# Antibody variants against an Hsp90 activator homolog

The target is the Activator of Hsp90 ATPase homolog 1-like protein from Actinomycetes.

Target sequence: MRSTSARAEIEVAVDPLHAFTAFTAEIDQWWVPGPINYFRADVATGMEIEPGLGGRVLEHRDPHPALVIAEVIDWQPGRLLKLRGIVDDTETEIRFDPTVAGTRIRVHQYLLPGGTEAFLFWPNVLGWLIPYVEPSPSKGK

Starting antibody Fv, with VH and VL each numbered sequentially: VH: QVQLVQSGAEVKKPGASVKVSCKAFGYTSTDSFLHWVRQAPGQGLEWVGWILIEIGHPNYAQKFQGRVTMTRDTSISTAYMELSRLRSDDTAVYYCARLPLDAVYMDIWGQGTMVTVSS VL: DIQMTQSPSSVSASVGDRVTIACRASESFDQGLNWYQQRPGKAPQLLIYAADNLQSGVPSRFSGSGSGTDFTLTINSLQPEDFATYYCQQYVRYPLTFGGGTKLEIK

A model of the two together, with the target as the first chain:
């Protein structure tokens, strides 16, 4: 049987509200297009999270109607985002905890009844967020 | 056909710097992270950090923060790792390794570059 | 940092033997663990990702199991090419960390 859950975490050098905003309102700016992060990667055109409890997580497929992939079931700006997966029958918790240097972002996704496999690539996806929220201070160029 | 080719062995004195290169062949390097992992003689593997090739943004293990710099030149498909203020315990084989944007493991490794730091 | 402890550090075995290698994490995580094989003088190669997923092209005699803090790699019928050093590696938290390695030697 496959994985029933997945975990990953990073620390980023921005405050928790900034990190939360990047993860939610700005998701389309850092969510890398590709088959591991889009349900219909061949036709996907964007990603959106509608703010607030009951908001929808949308995979846009213009000109076709967007795919609703999850519902926001907990929305605490700068602290917590919870999603109920519709397409993959998962529940995903994203915590934003302050640290001395910024924010620790921790993802925990687990299967609900009827689910087949948790998303194993969360560590990789969180790696994409680092360059988006910390664009300047790296000495690498 | 896909491979990573690293620069040759280096011998350095304590306090110096070394810059190791890693050239990609047979794939589009901008679709990956490039990791650096070192291995001291007779020892295990130690992660140094990565660079996201497309945008040039690195992420370093805290142990190396302030001493390591990772860069790349996409026009020649080459990445670099520079380690400064060398000390004898930096003696190791340094590997570059590709981690594709859609994977959770390092799938292609360079041949390794021996860096010897001797007093 | 998550520390990965491998045991044993070395094992002697014969062709045809079954060998089990253990990897223990200092903190619990689900299945964010890879296994690599390193032959003498060569770079590491992936065997198993996400604790129990066999990489394409890797022989079925290799298997992985475990979750939480305790993980194992099993080789069910050793072949001559399997004498190498094996490393586990967690990928759930930076810095990425490897176990100390298990050297598998011919008896």
């Amino acid at each position: 049987m496959r994985s029933t859950s997945a975990r990953a975490e990073i620390e980023v050098a921005v405050d928790p509200l900034h990190a939360f905003t990047a993860f939610t309102a700005e998701i389309d700016q850092w969510w890398v297009p590709g088959p591991i992060n889009y349900f219909r990667a061949d036709v996907a055109t964007g990603m959106e999270i509608e703010p607030g409890l009951g908001g929808r997580v949308l995979e846009h497929r213009d000109p076709h109607p967007a795919l609703v992939i999850a519902e926001v079931i907990d929305w605490q700006p700068g602290r917590l985002l919870k999603l109920r997966g519709i397409v993959d029958d998962t529940e995903t918790e994203i915590r934003f905890d302050p640290t001395v240097a910024g924010t620790r972002i921790r993802v925990h996704q687990y299967l609900l009844p009827g689910g087949t496999e948790a998303f194993l690539f969360w560590p990789n996806v969180l790696g994409w967020l680092i360059p988006y929220v910390e664009p300047s201070p790296s000495k690498g160029k | 056909q896909v491979q990573l080719v690293q620069s040759g062995a280096e011998v350095k004195k304590p306090g110096a710097s070394v810059k190791v290169s890693c050239k990609a062949f047979g794939y589009t390097s901008t679709d990956s992270f490039l990791h650096w992992v070192r291995q001291a003689p007779g020892q295990g593997l130690e992660w140094v950090g990565w660079i996201l090739i497309e945008i040039g943004h690195p992420n370093y293990a805290q142990k190396f923060q302030g001493r390591v710099t990772m860069t790349r030149d996409t026009s020649i498909s080459t990445a670099y790792m520079e380690l400064s203020r060398l000390r004898s315990d930096d003696t190791a084989v340094y590997y570059c390794a590709r981690l594709p944007l859609d994977a959770v493991y390092m799938d292609i490794w360079g041949q390794g570059t021996m860096v010897t730091v001797s007093s | 940092d998550i520390q990965m402890t491998q045991s044993p550090s070395s094992v002697s075995a014969s062709v045809g033997d079954r060998v089990t290698i253990a990897c223990r994490a200092s903190e619990s995580f689900d299945q964010g663990l890879n296994w690599y094989q390193q032959r003498p003088g060569k770079a590491p190669q992936l065997l198993i990702y996400a604790a129990d997923n066999l990489q394409s092209g890797v022989p079925s005699r290799f298997s992985g199991s475990g979750s939480g803090t305790d993980f194992t790699l099993t080789i069910n019928s050793l072949q001559p090419e399997d004498f190498a050093t094996y490393y586990c590696q967690q990928y759930v938290r930076y810095p990425l960390t490897f176990g100390g390695g298990t050297k598998l030697e011919i008896k």

All structures here are computer models, and the effects on binding are predicted from them rather than measured.

## Trial 1

Do VH L52M and G56I make the starting antibody less effective at binding?

Yes, it is predicted to be far less effective. In CDR-H2, VH Leu52 rests on target Pro131, while VH Gly56 has no stable contact. The variant cannot be placed reliably on the target, so the cause is unclear. The starting design remains the reference.

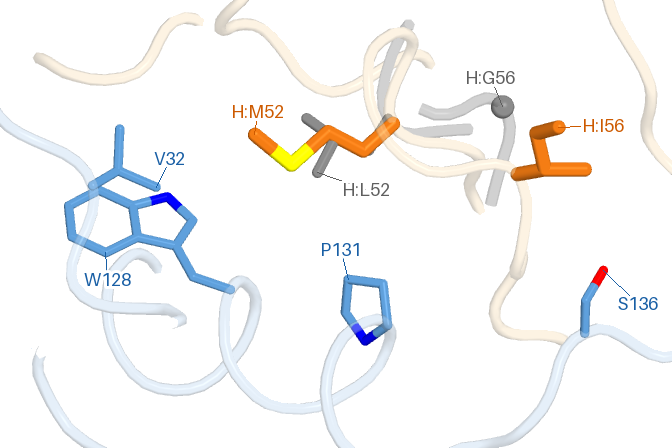
VH L52M and G56I near target Trp128 and Pro131, with old side chains gray, new ones orange and target residues blue. Here and below, any dashes link polar atoms that lie close in one sampled model; some don't hold up in repeat predictions, and the text doesn't count them.

## Trial 2

Would VH F33T with VL F29Y strengthen the antibody's grip?

No, the modelled grip is much weaker. VH Phe33 in CDR-H1 lies against target Gly127 and Trp128, whereas VL Phe29 only grazes target Arg7. No dependable binding position emerges for the variant, possibly because threonine cannot cover the target helix as a ring does.

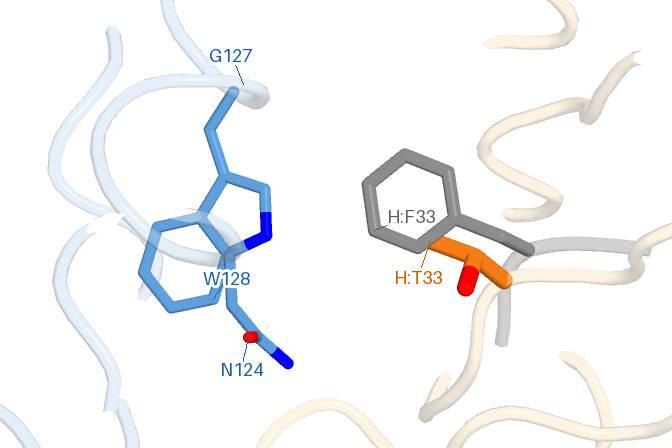
VH F33T beside target Asn124, Gly127 and Trp128.

## Trial 3

What does VH V104L do to affinity?

It lowers the predicted affinity. Valine and leucine at this CDR-H3 position both press against target Phe121, so the contacts do not explain the drop. The longer side chain may fit less comfortably.

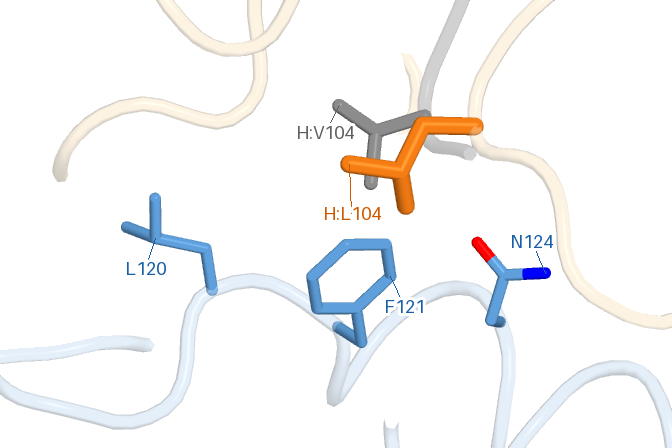
VH V104L beside target Leu120, Phe121 and Asn124.

## Trial 4

Does VL F29Y give a better, worse or equivalent binder?

A roughly equivalent one, by prediction, and the reference stays. Either ring at this CDR-L1 position merely brushes target Arg7. Since this mutation is tolerated alone, VH F33T is the likelier cause of the loss in trial 2.

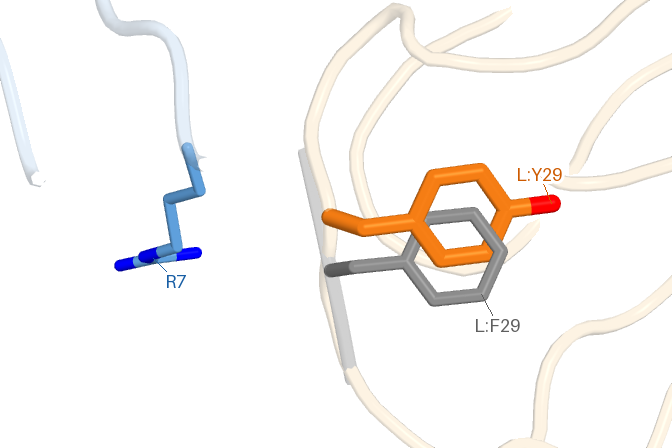
VL F29Y near target Arg7.

## Trial 5

Up, down or flat: where does binding go after VH H57Y and VL R93S?

Predicted binding goes sharply up, and this variant becomes the reference. VH His57 touches target Pro131 and Glu134. Tyrosine keeps both, reaches Ile130, Pro135 and Pro137, and hydrogen-bonds to the Glu134 backbone. Aromatic rings stack well on prolines, which may explain the gain.

VL Ser93 still touches target Glu9 but gives up arginine's salt bridge. Nearby, VL Glu27 gains a salt bridge and VL Ser28 a backbone hydrogen bond with target Arg7, although Glu27 also approaches the like-charged Glu9. The mutations' shares cannot be separated.

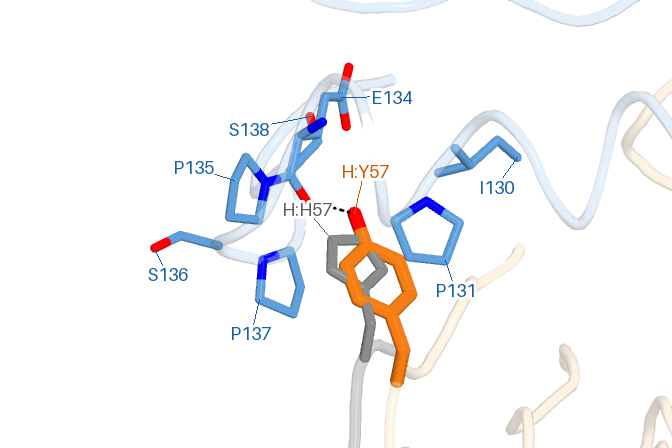
VH H57Y among target Ile130, Pro131, Glu134, Pro135 and Pro137.

## Trial 6

Is VH F33I with VL S28N affinity-enhancing, affinity-reducing or neutral?

Strongly affinity-reducing, as computed. In the reference, VH Phe33 covers target Asn124 and Gly127, and VL Ser28 has its backbone hydrogen bond with target Arg7. The variant yields no trustworthy complex. The echo of trial 2 suggests that the ring matters, though S28N may contribute.

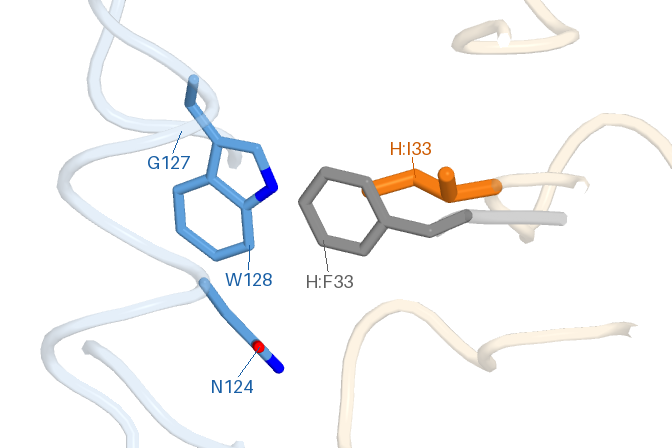
VH F33I beside target Asn124, Gly127 and Trp128.

## Trial 7

Do VH L101F and VL Y91N render the antibody less effective at binding?

No, it is predicted to be more effective, and both mutations join the reference. VH Phe101 keeps leucine's contact with target Trp128 and its backbone hydrogen bond to Asn124, and adds packing against Val32, Ile36, Asn37, Asn124 and Val125.

VL Asn91 only skims target Pro123, where tyrosine packed against Pro123 and Asn124 and hydrogen-bonded to the latter. Target Arg7 trades its links to VL Glu27 and Ser28 for a salt bridge with VL Asp30. Filling a largely nonpolar pocket plausibly outweighs the losses, but neither mutation is tested alone.

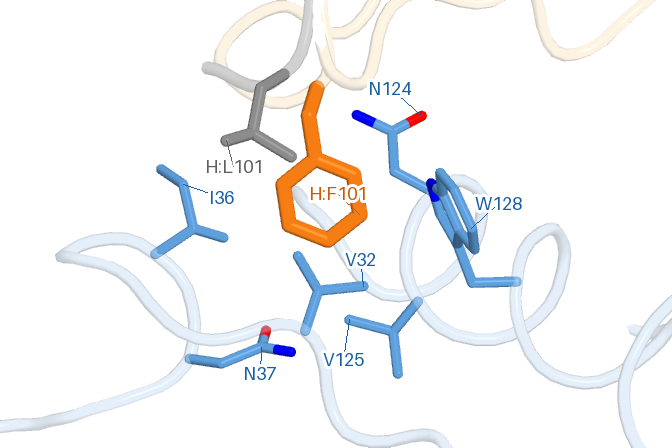
VH L101F among target Val32, Ile36, Asn37, Asn124, Val125 and Trp128.

## Trial 8

Would VH D31E and I55V tighten the hold on the target?

No, the predicted hold loosens. VH Ile55 spans target Trp128 and Pro131, but the shorter valine reaches only Pro131. VH Glu31 also loses aspartate's faint contact with Trp128. Less coverage of that tryptophan is a plausible cause.

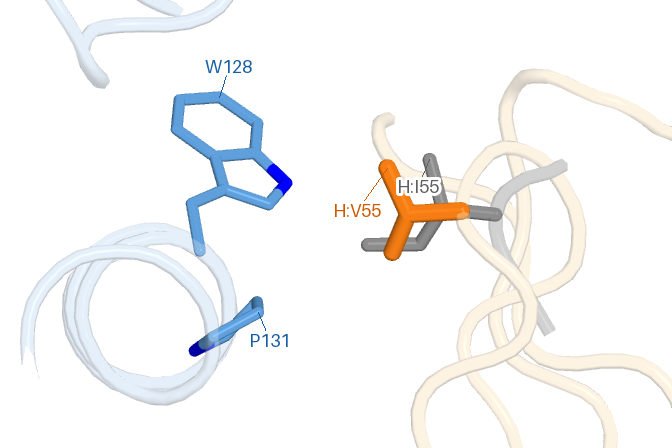
VH I55V beside target Trp128 and Pro131.

## Trial 9

What does VL F29L do to affinity?

It raises the computed affinity and is carried into the reference. Leucine, like phenylalanine, hardly meets target Arg7, so its own contacts offer no explanation. Neighbouring VL Asp30 gains packing against target Ala6, hinting that a smaller, nonaromatic residue lets CDR-L1 settle better.

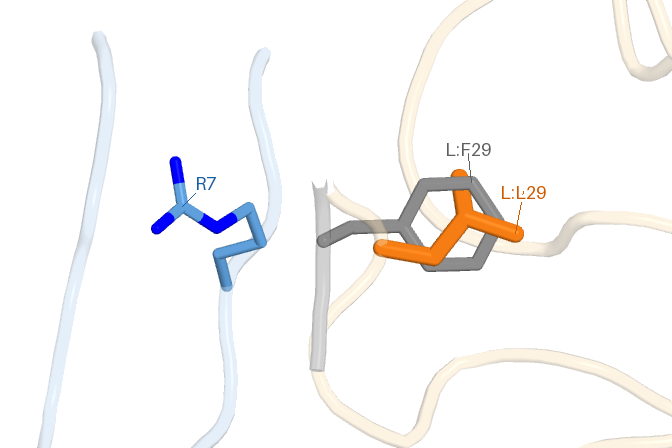
VL F29L near target Arg7.

## Trial 10

How does VH V104Y with VL D30L rate: better binder, worse or equivalent?

A much worse predicted binder, and one that sits differently on the target. VL Asp30 hydrogen-bonds to target Ser5 and His108 and pairs with Arg7. Leucine can do neither, and ends up against target Leu111, Thr116, Glu117, Ala118 and Leu120. VH Tyr104 meets target Ile36 and Phe121, where valine met Leu120 and Phe121. Lost polar bonds, added bulk or both could be responsible.

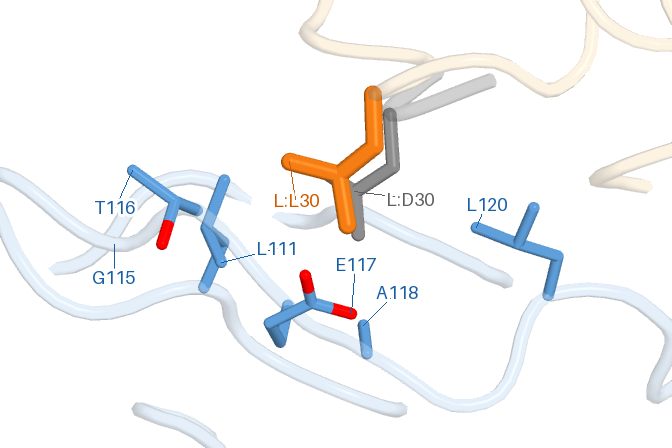
VL D30L near target Leu111, Thr116, Glu117 and Leu120, with the old binder overlaid on the new pose.

## Trial 11

Is binding up, down or flat after VH P100D?

Far down, in the prediction. Both residues make only glancing contact with target Asn124, yet VH Phe101 loses target Val32 and Asn37, and VH Ile55 loses Trp128. Proline probably holds CDR-H3 in a shape that supports those contacts.

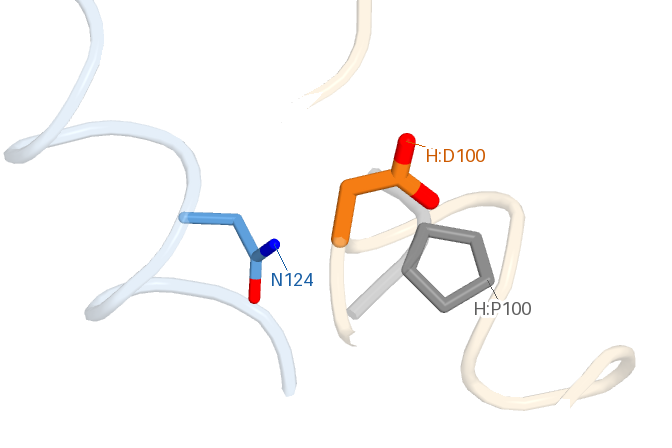
VH P100D near target Asn124.

## Trial 12

Does VH I55R with VL Q31D count as affinity-enhancing, affinity-reducing or neutral?

Affinity-reducing, as modelled. VH Arg55 keeps target Pro131 but loses Trp128, as valine did. VL position 31 stays loosely associated with the target's N-terminal stretch. VL Ser28 regains its backbone hydrogen bond with target Arg7, while VH Phe101 loses packing against target Val32, Asn37 and Asn124. Poorer VH packing may account for the decline.

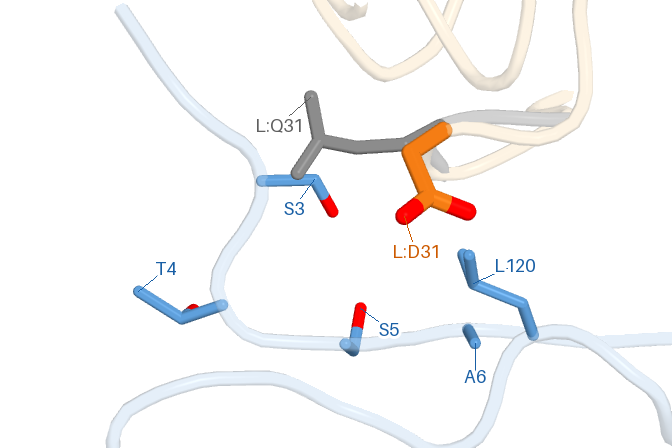
VL Q31D near target Ser3, Thr4, Ser5, Ala6 and Leu120.

## Trial 13

Do VH P100M and VL V92Q leave the antibody less effective at binding?

Yes, predicted binding falls steeply. VL Gln92 preserves valine's packing against target Arg7 and its backbone pairing with Glu9, and VH Met100 still just grazes target Asn124. However, the antibody shifts: VH Ile55 leaves target Trp128, and VH Phe101 leaves Asn37 and Val125. Together with trial 11, this points toward the missing proline.

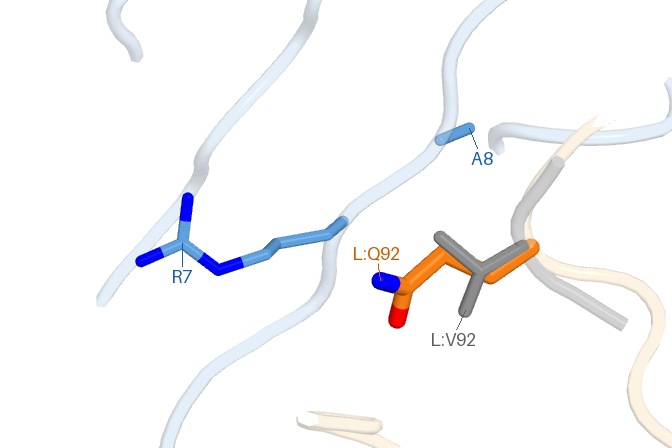
VL V92Q beside target Arg7 and Ala8.

## Trial 14

Would VL V92I and Y94T strengthen the grip?

No, they are expected to weaken it. In CDR-L3, VL Ile92 retains valine's contacts, but VL Thr94 merely brushes target Glu9 where tyrosine lay against Ile10. Losing that ring is the likelier cost, despite a new hydrogen bond from VL Asp30 to the target Ala6 backbone.

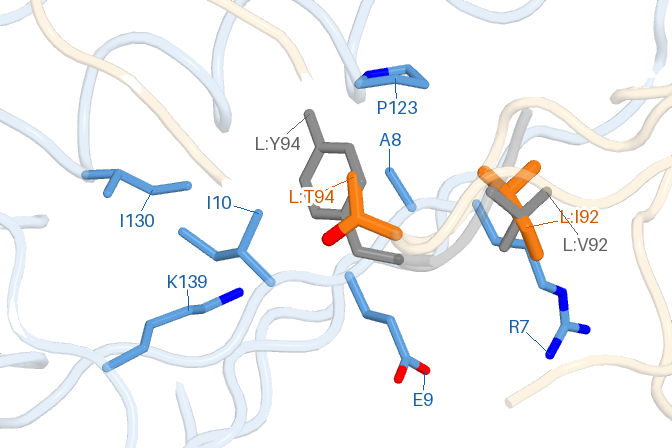
VL V92I and Y94T near target Arg7, Glu9 and Ile10.

## Trial 15

What do VH L52Q and F101Y do to affinity?

They lower the modelled affinity. VH Gln52 gives up leucine's packing against target Trp128 and Pro131. VH Tyr101 keeps target Val32, Trp128 and the Asn124 hydrogen bond and adds Gly34, but no longer packs against Ile36, Asn37, Asn124 or Val125. VH Tyr57 also loses its hydrogen bond. Added polarity seems ill suited to these greasy surfaces, and a new salt bridge from VL Asp52 to target Arg2 does not compensate.

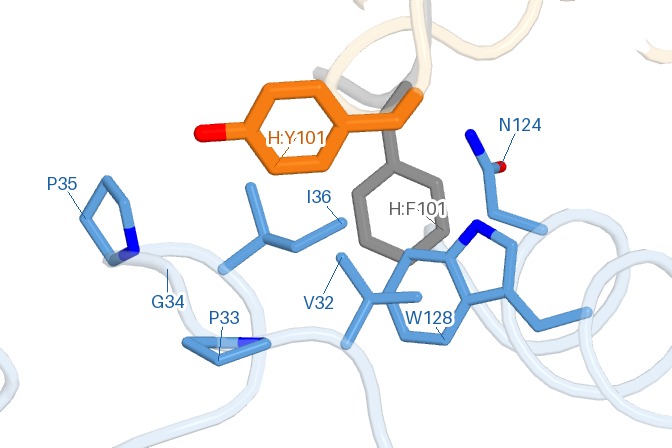
VH F101Y among target Val32, Gly34, Ile36, Asn124 and Trp128.

## Trial 16

Up, down or flat: how is binding after VH Y57W and F101S?

Predicted to be far down. VH Ser101 keeps the backbone hydrogen bond to target Asn124 but none of the ring's packing. VH Trp57 retains most of tyrosine's contacts, losing target Pro135 and the hydrogen bond to Glu134. VH Phe33, Leu52 and Ile55 also lose contacts with the target helix. The emptied pocket may matter most, though either mutation could contribute.

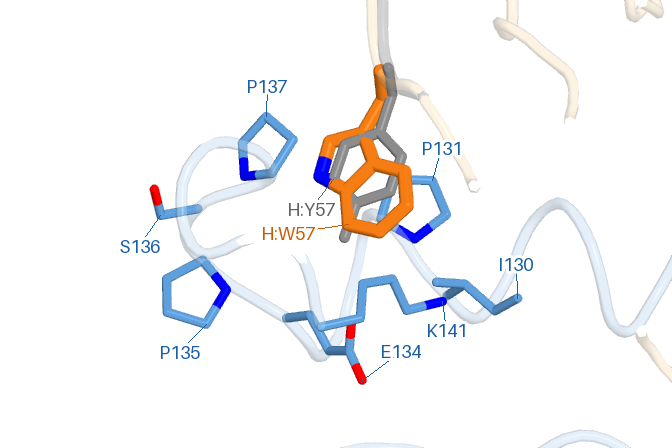
VH Y57W among target Ile130, Pro131, Glu134, Pro135 and Pro137.

## Which design ranks highest?

The trial 9 variant does, with predicted binding far better than the start. It carries VH H57Y and L101F, plus VL F29L, Y91N and R93S.

Final sequence: VH: QVQLVQSGAEVKKPGASVKVSCKAFGYTSTDSFLHWVRQAPGQGLEWVGWILIEIGYPNYAQKFQGRVTMTRDTSISTAYMELSRLRSDDTAVYYCARLPFDAVYMDIWGQGTMVTVSS VL: DIQMTQSPSSVSASVGDRVTIACRASESLDQGLNWYQQRPGKAPQLLIYAADNLQSGVPSRFSGSGSGTDFTLTINSLQPEDFATYYCQQNVSYPLTFGGGTKLEIK

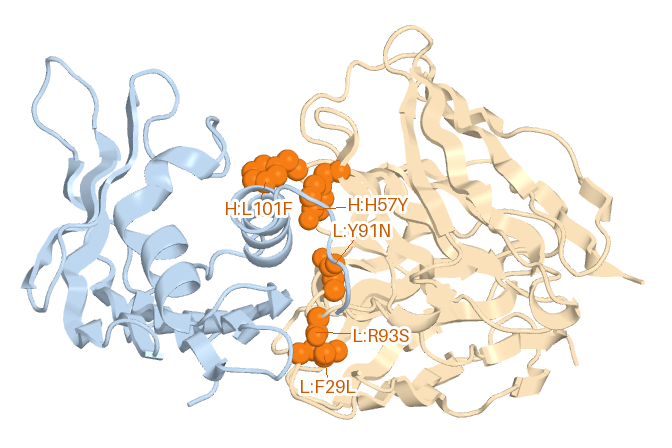
The final complex, with the target pale blue, the antibody pale orange and side chains that differ from the start as orange spheres.

## What does this target want from a binder?

The predictions favor nonpolar coverage in and around the target's helical stretch from Pro123 to Pro131. Phenylalanine at VH 101 fills the pocket lined by target Val32, Ile36, Val125 and Trp128. Tyrosine at VH 57 lies along the proline-rich segment and hydrogen-bonds to its backbone. VH Phe33, Leu52 and Ile55 cover the helix, compact VH Val104 meets target Leu120 and Phe121, and VH Pro100 appears to brace CDR-H3.

Along the target's N-terminal strand, they favor more polar chemistry: VL Asp30 for target Ser5, Arg7 and nearby His108, and backbone pairing between VL Val92 and target Glu9. VL Tyr94 adds a ring against target Ile10, and leucine outranks either ring tried at VL 29.

They disfavor replacing VH Pro100 or enlarging VH Val104. Paired mutations also argue, less directly, against removing the rings at VH 33, VH 101 or VL 94, shortening VH Ile55, adding polarity at VH 52, 55 or 101, and making VL 30 nonpolar.